Scientist: The target is a response regulator from Hyphomicrobiales, possibly a single domain of it.

Target sequence: MTQSVPLLVVEDEALLLLDVQDGLEGAGYAVLGAASGREALALMDIHLDSIRALVTDIDIGSDSITGWDLAQRAREAKPHLPVIYMTGASADQWTSRGVPHSVLLHKPFASAQLITAVSQLLNSSTDIAAGPGTE

Starting antibody Fv, with the heavy chain (HC) and light chain (LC) each numbered sequentially: VH: QVQLKQSDAELVKPGASVKISCKASGYKFTGVLSHWVKQKPEQGLDWIGYIYPEDDEPKYNEKFKDKVTLTADKSSSTASMHLNSLTSEDSAVYFCKRRQNMKVYWGQGTTLTVSS VL: DILMTQSHKFMSTSVGDRVSITCKASQDVYIFLAWYQQKPGRSPKVLIYSASKRPTGVPDRFTGSGSGTDFTLTISNVQSEDLTDYFCQQSKGNLQTFGVGTKLELK

The predicted pose of the binder on its target:
């Protein structure tokens, strides 16, 4: 089985979702894209056992489901699932609300930053800059 | 034990409306989507849509948008599907489906027969 | 919408045989495909998810293969309880879609 590593990417800004998806697919990942928290939950209902990482915006438009909620849901089923949060705001809440061993990327970021973060988390379940509060 | 119990089979006349319910027990009802699927004999399965109980704002497959209304009642842990203006093409088995952790649960199915 | 095509509505086989059921997607769904088994009067049961992974409790005679647009469910050493309906489902797109199914029958 030499299939691509599956990722779930959640981003309500359509052009950014396409850009992130294109970058990760170009790096060789299989990407499930969701444009809302509810779409992300629907994809998780089917794919959570196969997804190797969650990349999520924290504030997902007007949806009542946030990236915090998605990450918590995913970690209840897969306690070590790599999580990358994307934010355009300050990281104040990440220290308390971010799941352990997650990574925070501040928008705007280069595709290479995201690809590197994903690769590093996938290569080590404990190697990422432990805990919230970076980048 | 996690269970999804659907309402009993319905025999209805064309033009009527029907409500099919799906009661969840043995796990958290809130924070979980309830999906609905239609199965006609020899035509396979059609995904109808889902509802998220916290928002009570369903998502529909476009082909069902004018036929189906999905609701959720947190106090009774019940998701419901209302079908309007029934025709013989609505005769099918309807399933609800929910995920808890790594397992997906299906209701037992509700057979709807629309007979003139 | 992503259309899922199962080219054979019916397939005949014998107990002990090896049979392969195919499913084709109208667009690349990568590995985001599941196979279901459904016995008469029962709800569907997941046999394969993510194209090739088998849930706990599913016998290893069921194997899934393929990616992209072409997928195969293979049943080795067919048992009498395997003579039922099989269908695929993609979930790469926003709208989940299913194949119409393949009924496996005794030759």

All structures and binding outcomes here are computed by a model, and none is an experimental measurement.

What does HC Asp55Trp do, in CDR-H2?

Colleague: The mutant is predicted to bind more weakly than the starting design. Asp55 hydrogen-bonds to target Ser64, though it lies near the like charge of target Asp63. Tryptophan removes that charge but may be too bulky for this polar spot. That is a guess, since the model cannot place the mutant reliably.

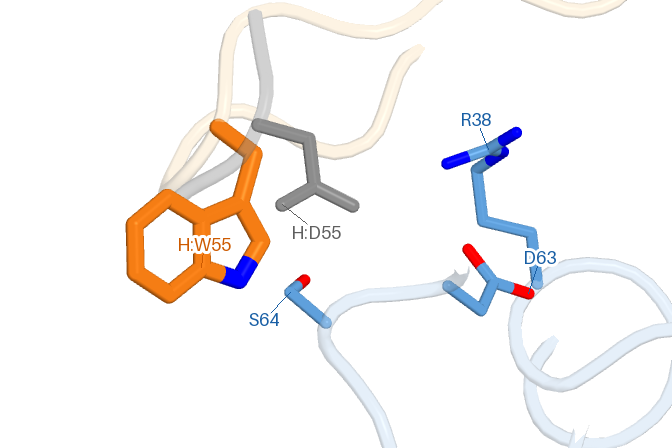
HC Asp55Trp near target Arg38, Asp63 and Ser64, with the old side chain gray, the new one orange and target residues blue. Throughout, dashed lines are the polar contacts of just the one model drawn; the text goes by what most predictions agree on, which may be fewer bonds.

Scientist: And LC Tyr30Trp, in CDR-L1?

Colleague: It too is predicted to bind more weakly. Tyr30 hydrogen-bonds to target Glu25 and rests against target Ala30. The larger indole may not manage both, but the mutant's position is too uncertain to tell.

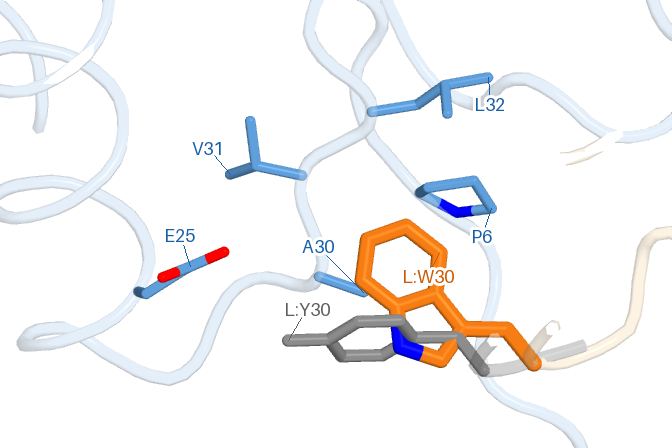
LC Tyr30Trp with target Pro6, Glu25, Ala30, Val31 and Leu32.

Scientist: What about HC Val104Asn, in CDR-H3?

Colleague: This mutant is predicted to bind more tightly and becomes the incumbent. Valine and asparagine both only graze target Asp45, so local contacts don't explain the gain. Elsewhere, LC Lys92 forms a salt bridge with target Glu25, which hints at an indirect effect on how the antibody sits.

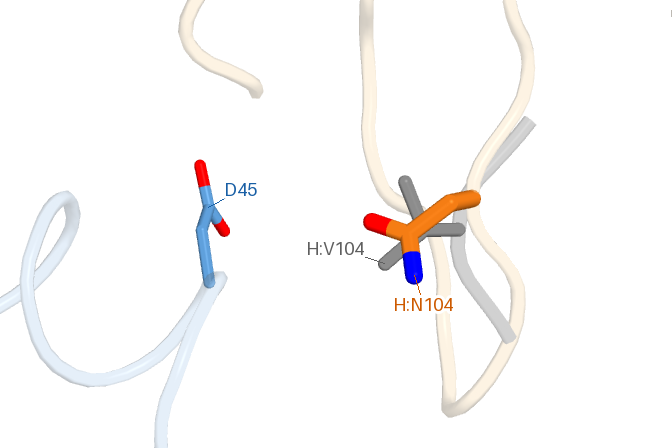
HC Val104Asn beside target Asp45.

Scientist: With Asn104 in place, how does LC Ser50Gly fare?

Colleague: Binding is predicted to be weaker than the incumbent's. This CDR-L2 serine hydrogen-bonds to the target's own Ser50. Glycine has no hydroxyl and could also loosen the loop, though no dependable model of the complex emerges to confirm either idea.

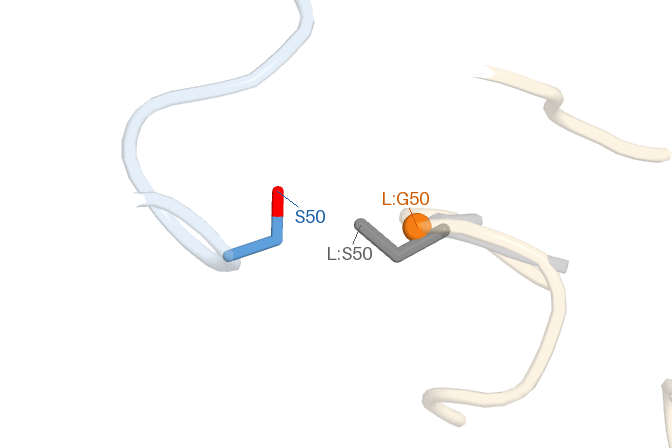
LC Ser50Gly opposite target Ser50.

Scientist: What happens with HC Leu33Ile, in CDR-H1?

Colleague: The prediction is weaker binding. Leu33 lies against Leu41 and Ala42 on a target helix. Isoleucine is equally hydrophobic but branches nearer the backbone, which might fit this arrangement less well. The mutant's placement is doubtful, so its contacts are unknown.

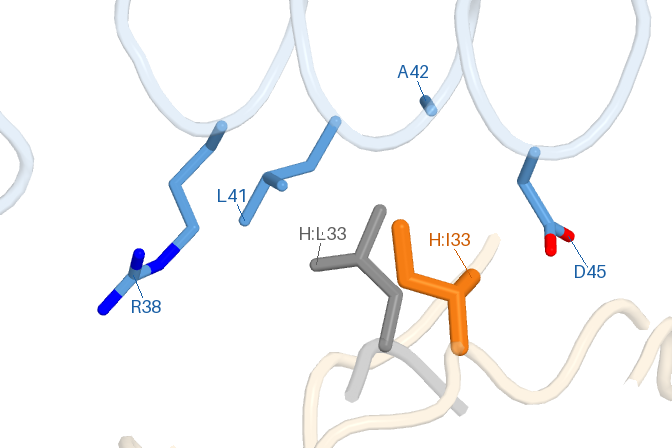
HC Leu33Ile with target Arg38, Leu41, Ala42 and Asp45.

Scientist: And HC Tyr52Met, in CDR-H2?

Colleague: That mutant is expected to bind more weakly. Tyr52 contacts target Arg38, Leu41 and Ile65, and methionine keeps only the latter two. HC Asp55 moves against Arg38 but loses its hydrogen bond to target Ser64, while HC His35 and LC Ser91 also lose packing. A flexible chain may support this region less well than a flat ring.

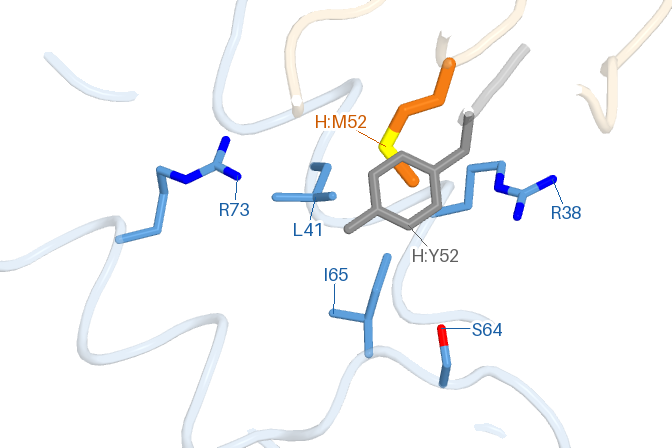
HC Tyr52Met among target Arg38, Leu41, Ser64, Ile65 and Arg73.

Scientist: What does HC Tyr52Phe/LC Tyr30Gln give?

Colleague: Together they are predicted to bind more tightly, and both pass into the incumbent. Gln30 keeps the hydrogen bond to target Glu25 and the contact with target Ala30, and its amide adds a bond to the backbone of target Val31. Phe52 holds only target Leu41.

HC Leu33 shifts from Leu41 to target Asp45, and HC His35 and Tyr50 shed some packing. New hydrogen bonds link HC Arg99 to the target's Ile46 backbone and the LC Ser50 backbone to target Gln3. The added bonds may outweigh the lost packing, but neither edit can be credited alone.

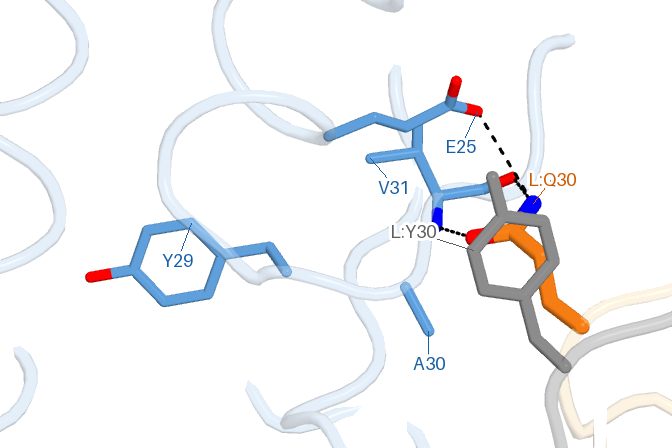
LC Tyr30Gln with target Glu25, Tyr29, Ala30 and Val31.

Scientist: How about HC Tyr50Leu/Phe52Tyr, both in CDR-H2?

Colleague: The pair is predicted to bind more weakly. Either ring at position 52 meets target Leu41, but Leu50 hardly reaches target Ala42, which Tyr50 covers. The shorter side chain is a plausible cause, although the restored hydroxyl at 52 could contribute.

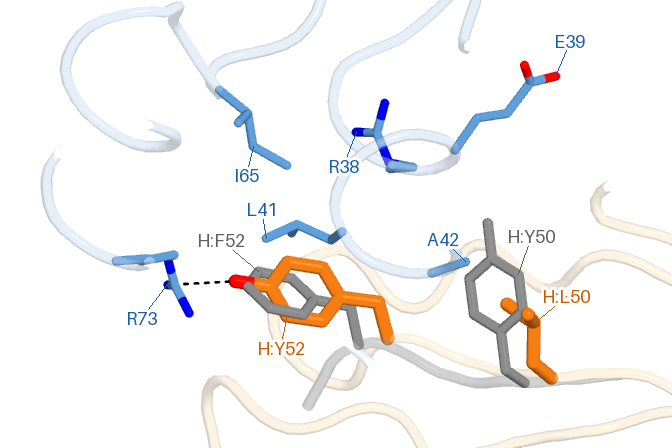
HC Tyr50Leu/Phe52Tyr with target Arg38, Glu39, Leu41, Ala42, Ile65 and Arg73.

Scientist: And HC Tyr50Gln by itself?

Colleague: It is predicted to bind much more weakly. Glutamine also leaves target Ala42 almost untouched, and HC His35 loses its hydrogen bond to target Asp45. Both replacements suggest that a broad ring is needed to reach the small alanine, and it may also steady the histidine.

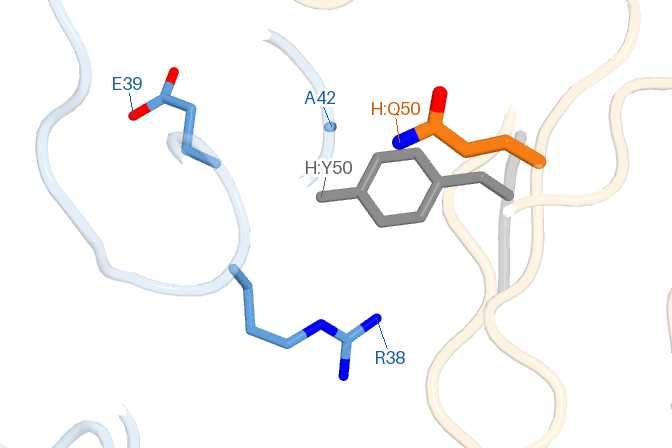
HC Tyr50Gln near target Arg38, Glu39 and Ala42.

Scientist: What comes of HC Phe52Glu/LC Ser91Tyr?

Colleague: Predicted binding is far weaker. Glutamate puts a charge where Phe52 meets the hydrophobic target Leu41. In CDR-L3, Ser91 fits against target Ile46 and hydrogen-bonds to target His47, where tyrosine could be crowded. Either might be responsible, and the model finds no trustworthy arrangement for this mutant.

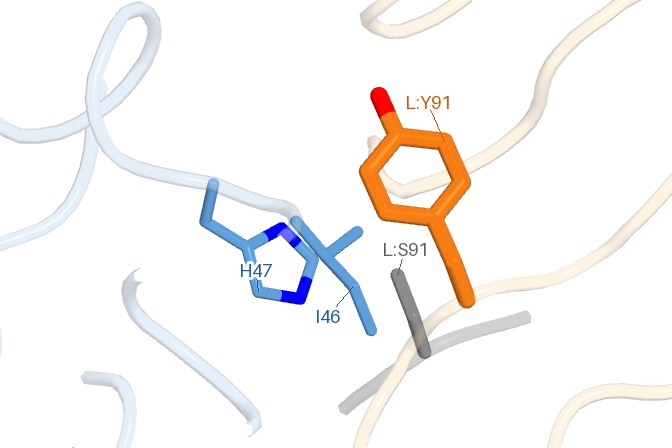
LC Ser91Tyr beside target Ile46 and His47.

Scientist: Does HC Met102Leu, in CDR-H3, change anything?

Colleague: It is predicted to bind about as tightly, so the incumbent stays. Methionine stretches across target Leu48, Asp49, Ala77 and Lys78, while leucine keeps only Asp49. HC Phe52 picks up target Arg38, and LC Ser50 loses its bond to target Gln3. Methionine's extra reach appears dispensable, or else is compensated.

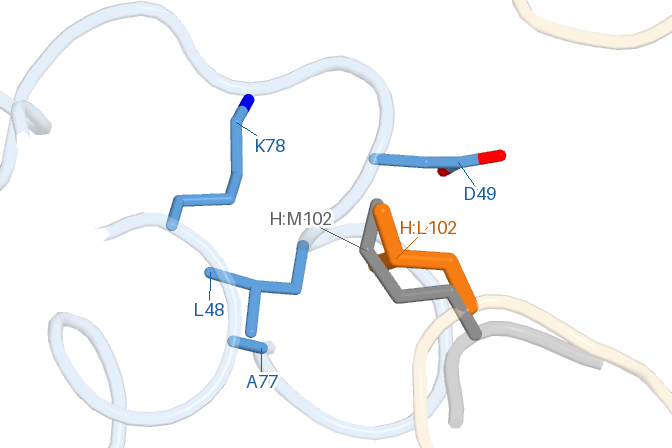
HC Met102Leu with target Leu48, Asp49, Ala77 and Lys78.

Scientist: And its neighbour, with HC Asn101Gly?

Colleague: This one is predicted to bind more tightly and takes over as the incumbent. Asn101 has no lasting contact, and glycine merely brushes target Leu48. HC His35 gains packing on target Ile46 as LC Gln96 gives it up, and HC Arg99 stops packing against target Asp45. Those exchanges offer no clear explanation, but glycine's backbone freedom may let CDR-H3 settle more comfortably.

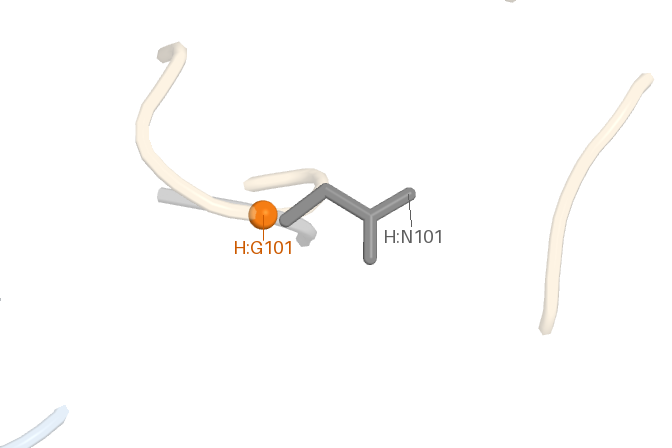
HC Asn101Gly, with no target residue near enough to be drawn.

Scientist: What does LC Ile31Pro do in CDR-L1?

Colleague: The mutant is predicted to bind far more weakly. Ile31 touches target Gln3, Pro6 and Ala30, and proline lets go of Pro6. LC Gln30 also loses its bond to the target's Val31 backbone, and several HC contacts rearrange. Proline restricts the backbone, so it probably distorts the loop as well as offering less surface.

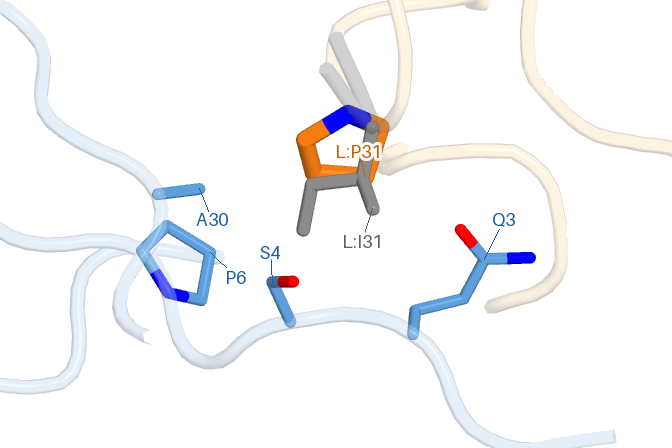
LC Ile31Pro with target Gln3, Ser4, Pro6 and Ala30.

Scientist: How does LC Lys92Arg compare, in CDR-L3?

Colleague: Predicted binding is essentially unchanged, and the incumbent keeps lysine. In this background Lys92 only skims target Leu32 and Leu43. Arginine makes a salt bridge with target Glu25, and HC Arg99 regains packing on target Asp45. A surface salt bridge may do little more than repay the cost of displacing water.

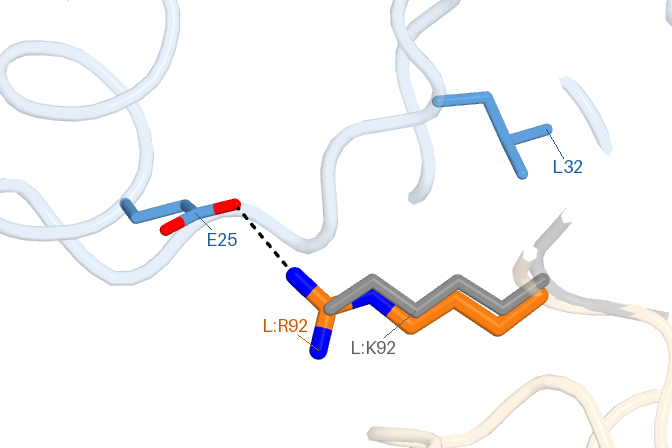
LC Lys92Arg near target Glu25 and Leu32.

Scientist: What about HC Thr30Lys/Gly31Tyr, in CDR-H1?

Colleague: They are predicted to bind much more weakly. Thr30 has no stable contact and Gly31 scarcely meets target Arg73. Afterwards, Lys30 grazes Arg73, while Tyr31 lies against target Leu41 and Asp69 and hydrogen-bonds to the latter. HC Leu33 slides from target Asp45 to Leu41, and HC His35 leaves target Ile46. The added contacts don't account for the drop; strain from replacing glycine or repulsion between lysine and Arg73 might.

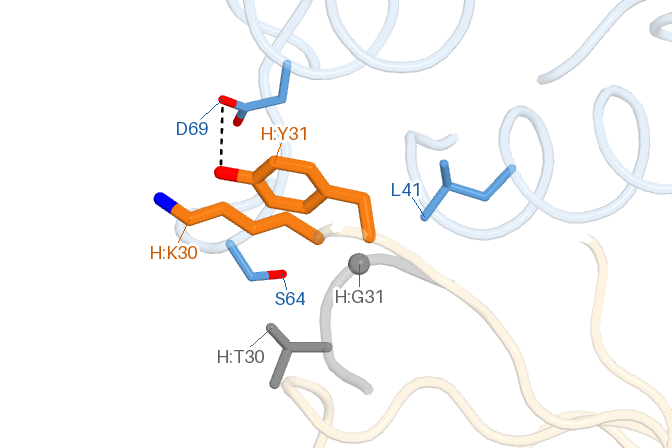
HC Thr30Lys/Gly31Tyr with target Leu41, Ser64 and Asp69, the old binder overlaid on the new pose.

Scientist: And LC Phe32Ile/Tyr49Ile?

Colleague: Here the predicted binding is far weaker. Phe32, in CDR-L1, spans target Pro6, Ala30, Val31, Leu32 and His47, whereas isoleucine retains only His47. The framework residue Tyr49 covers target Asp49 and Ser50, and its replacement makes no consistent contact. The antibody shifts, LC Ile31 loses target Ala30, and HC Asp55 approaches the like-charged target Asp63. Isoleucine seems too compact to stand in for these rings, though their separate shares are unknown.

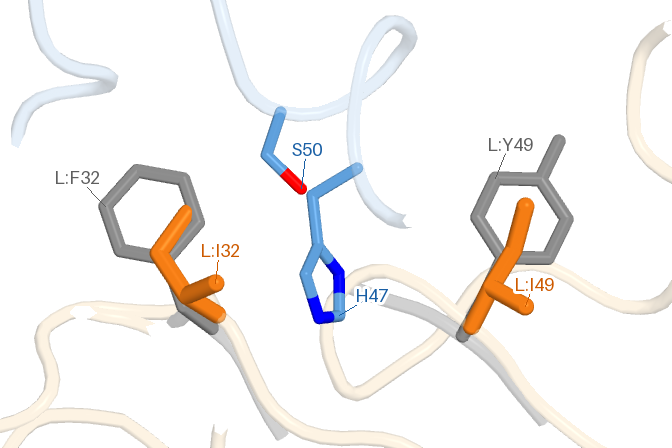
LC Phe32Ile/Tyr49Ile with target His47 and Ser50, the old binder overlaid on the new pose.

Scientist: What does HC Leu33Ile do on the present incumbent?

Colleague: This time it is predicted to bind about equally well, and leucine stays. Leu33 now meets target Ala42 and Asp45, and isoleucine keeps only Asp45. HC Phe52, Arg99 and Met102 gain packing on target Arg38, Asp45 and Lys78, respectively, which may compensate. Since the same edit was predicted to weaken binding earlier, its effect apparently depends on the surrounding sequence.

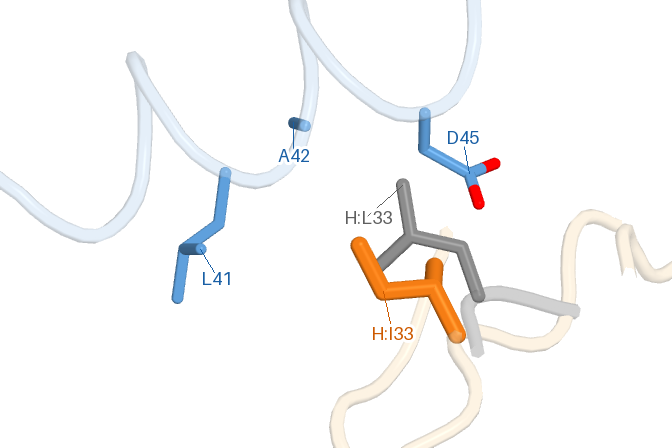
HC Leu33Ile with target Leu41, Ala42 and Asp45.

Scientist: Which design is best overall?

Colleague: The incumbent, carrying HC Tyr52Phe/Asn101Gly/Val104Asn and LC Tyr30Gln. It is predicted to bind much more tightly than the starting design, and its interface is modelled with confidence.

Final sequence: VH: QVQLKQSDAELVKPGASVKISCKASGYKFTGVLSHWVKQKPEQGLDWIGYIFPEDDEPKYNEKFKDKVTLTADKSSSTASMHLNSLTSEDSAVYFCKRRQGMKNYWGQGTTLTVSS VL: DILMTQSHKFMSTSVGDRVSITCKASQDVQIFLAWYQQKPGRSPKVLIYSASKRPTGVPDRFTGSGSGTDFTLTISNVQSEDLTDYFCQQSKGNLQTFGVGTKLELK

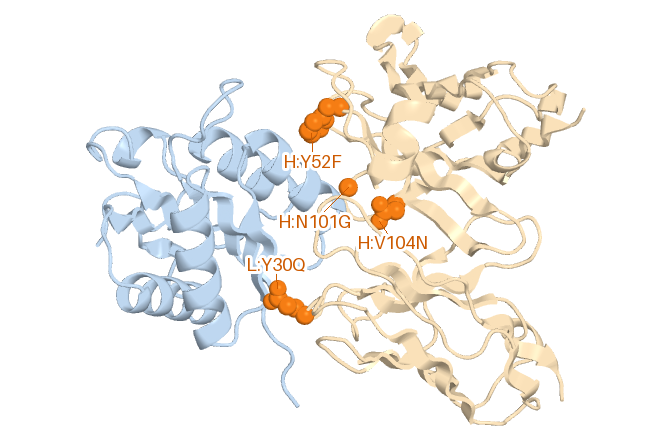
The whole final complex, with the target pale blue, the binder pale orange and the side chains that differ from the start as orange spheres.

Scientist: So what does this target want from a binder?

Colleague: Along the target helix, the predictions favor aromatic rings at HC 50 and 52, over target Ala42 and Leu41, and an aliphatic side chain at HC 33. Polar contacts surround them. HC His35 hydrogen-bonds to target Asp45, HC Arg99 bonds to the backbone of target Asp45 and Ile46, and HC Asp55 and Glu57 form salt bridges with target Arg38. Of these polar residues, only Asp55 is tested by an edit.

On the light chain, they favor Gln30 for reaching the target's Val31 backbone, Ile31 and Phe32 over target Pro6 and Ala30, Tyr49 over target Asp49, and small serines at 50 and 91 for hydrogen bonds. The evidence for LC 30, 32, 49 and 91 comes largely from paired edits. In CDR-H3, HC Gly101 and Asn104 are favored despite hardly touching the target, while HC 102 accepts methionine or leucine.

The predictions argue against trading the interface rings for nonaromatic side chains, against tryptophan at HC 55 or LC 30, and against proline at LC 31 or glycine at LC 50. They also disfavor enlarging HC 30 and 31 together, even though that adds contacts.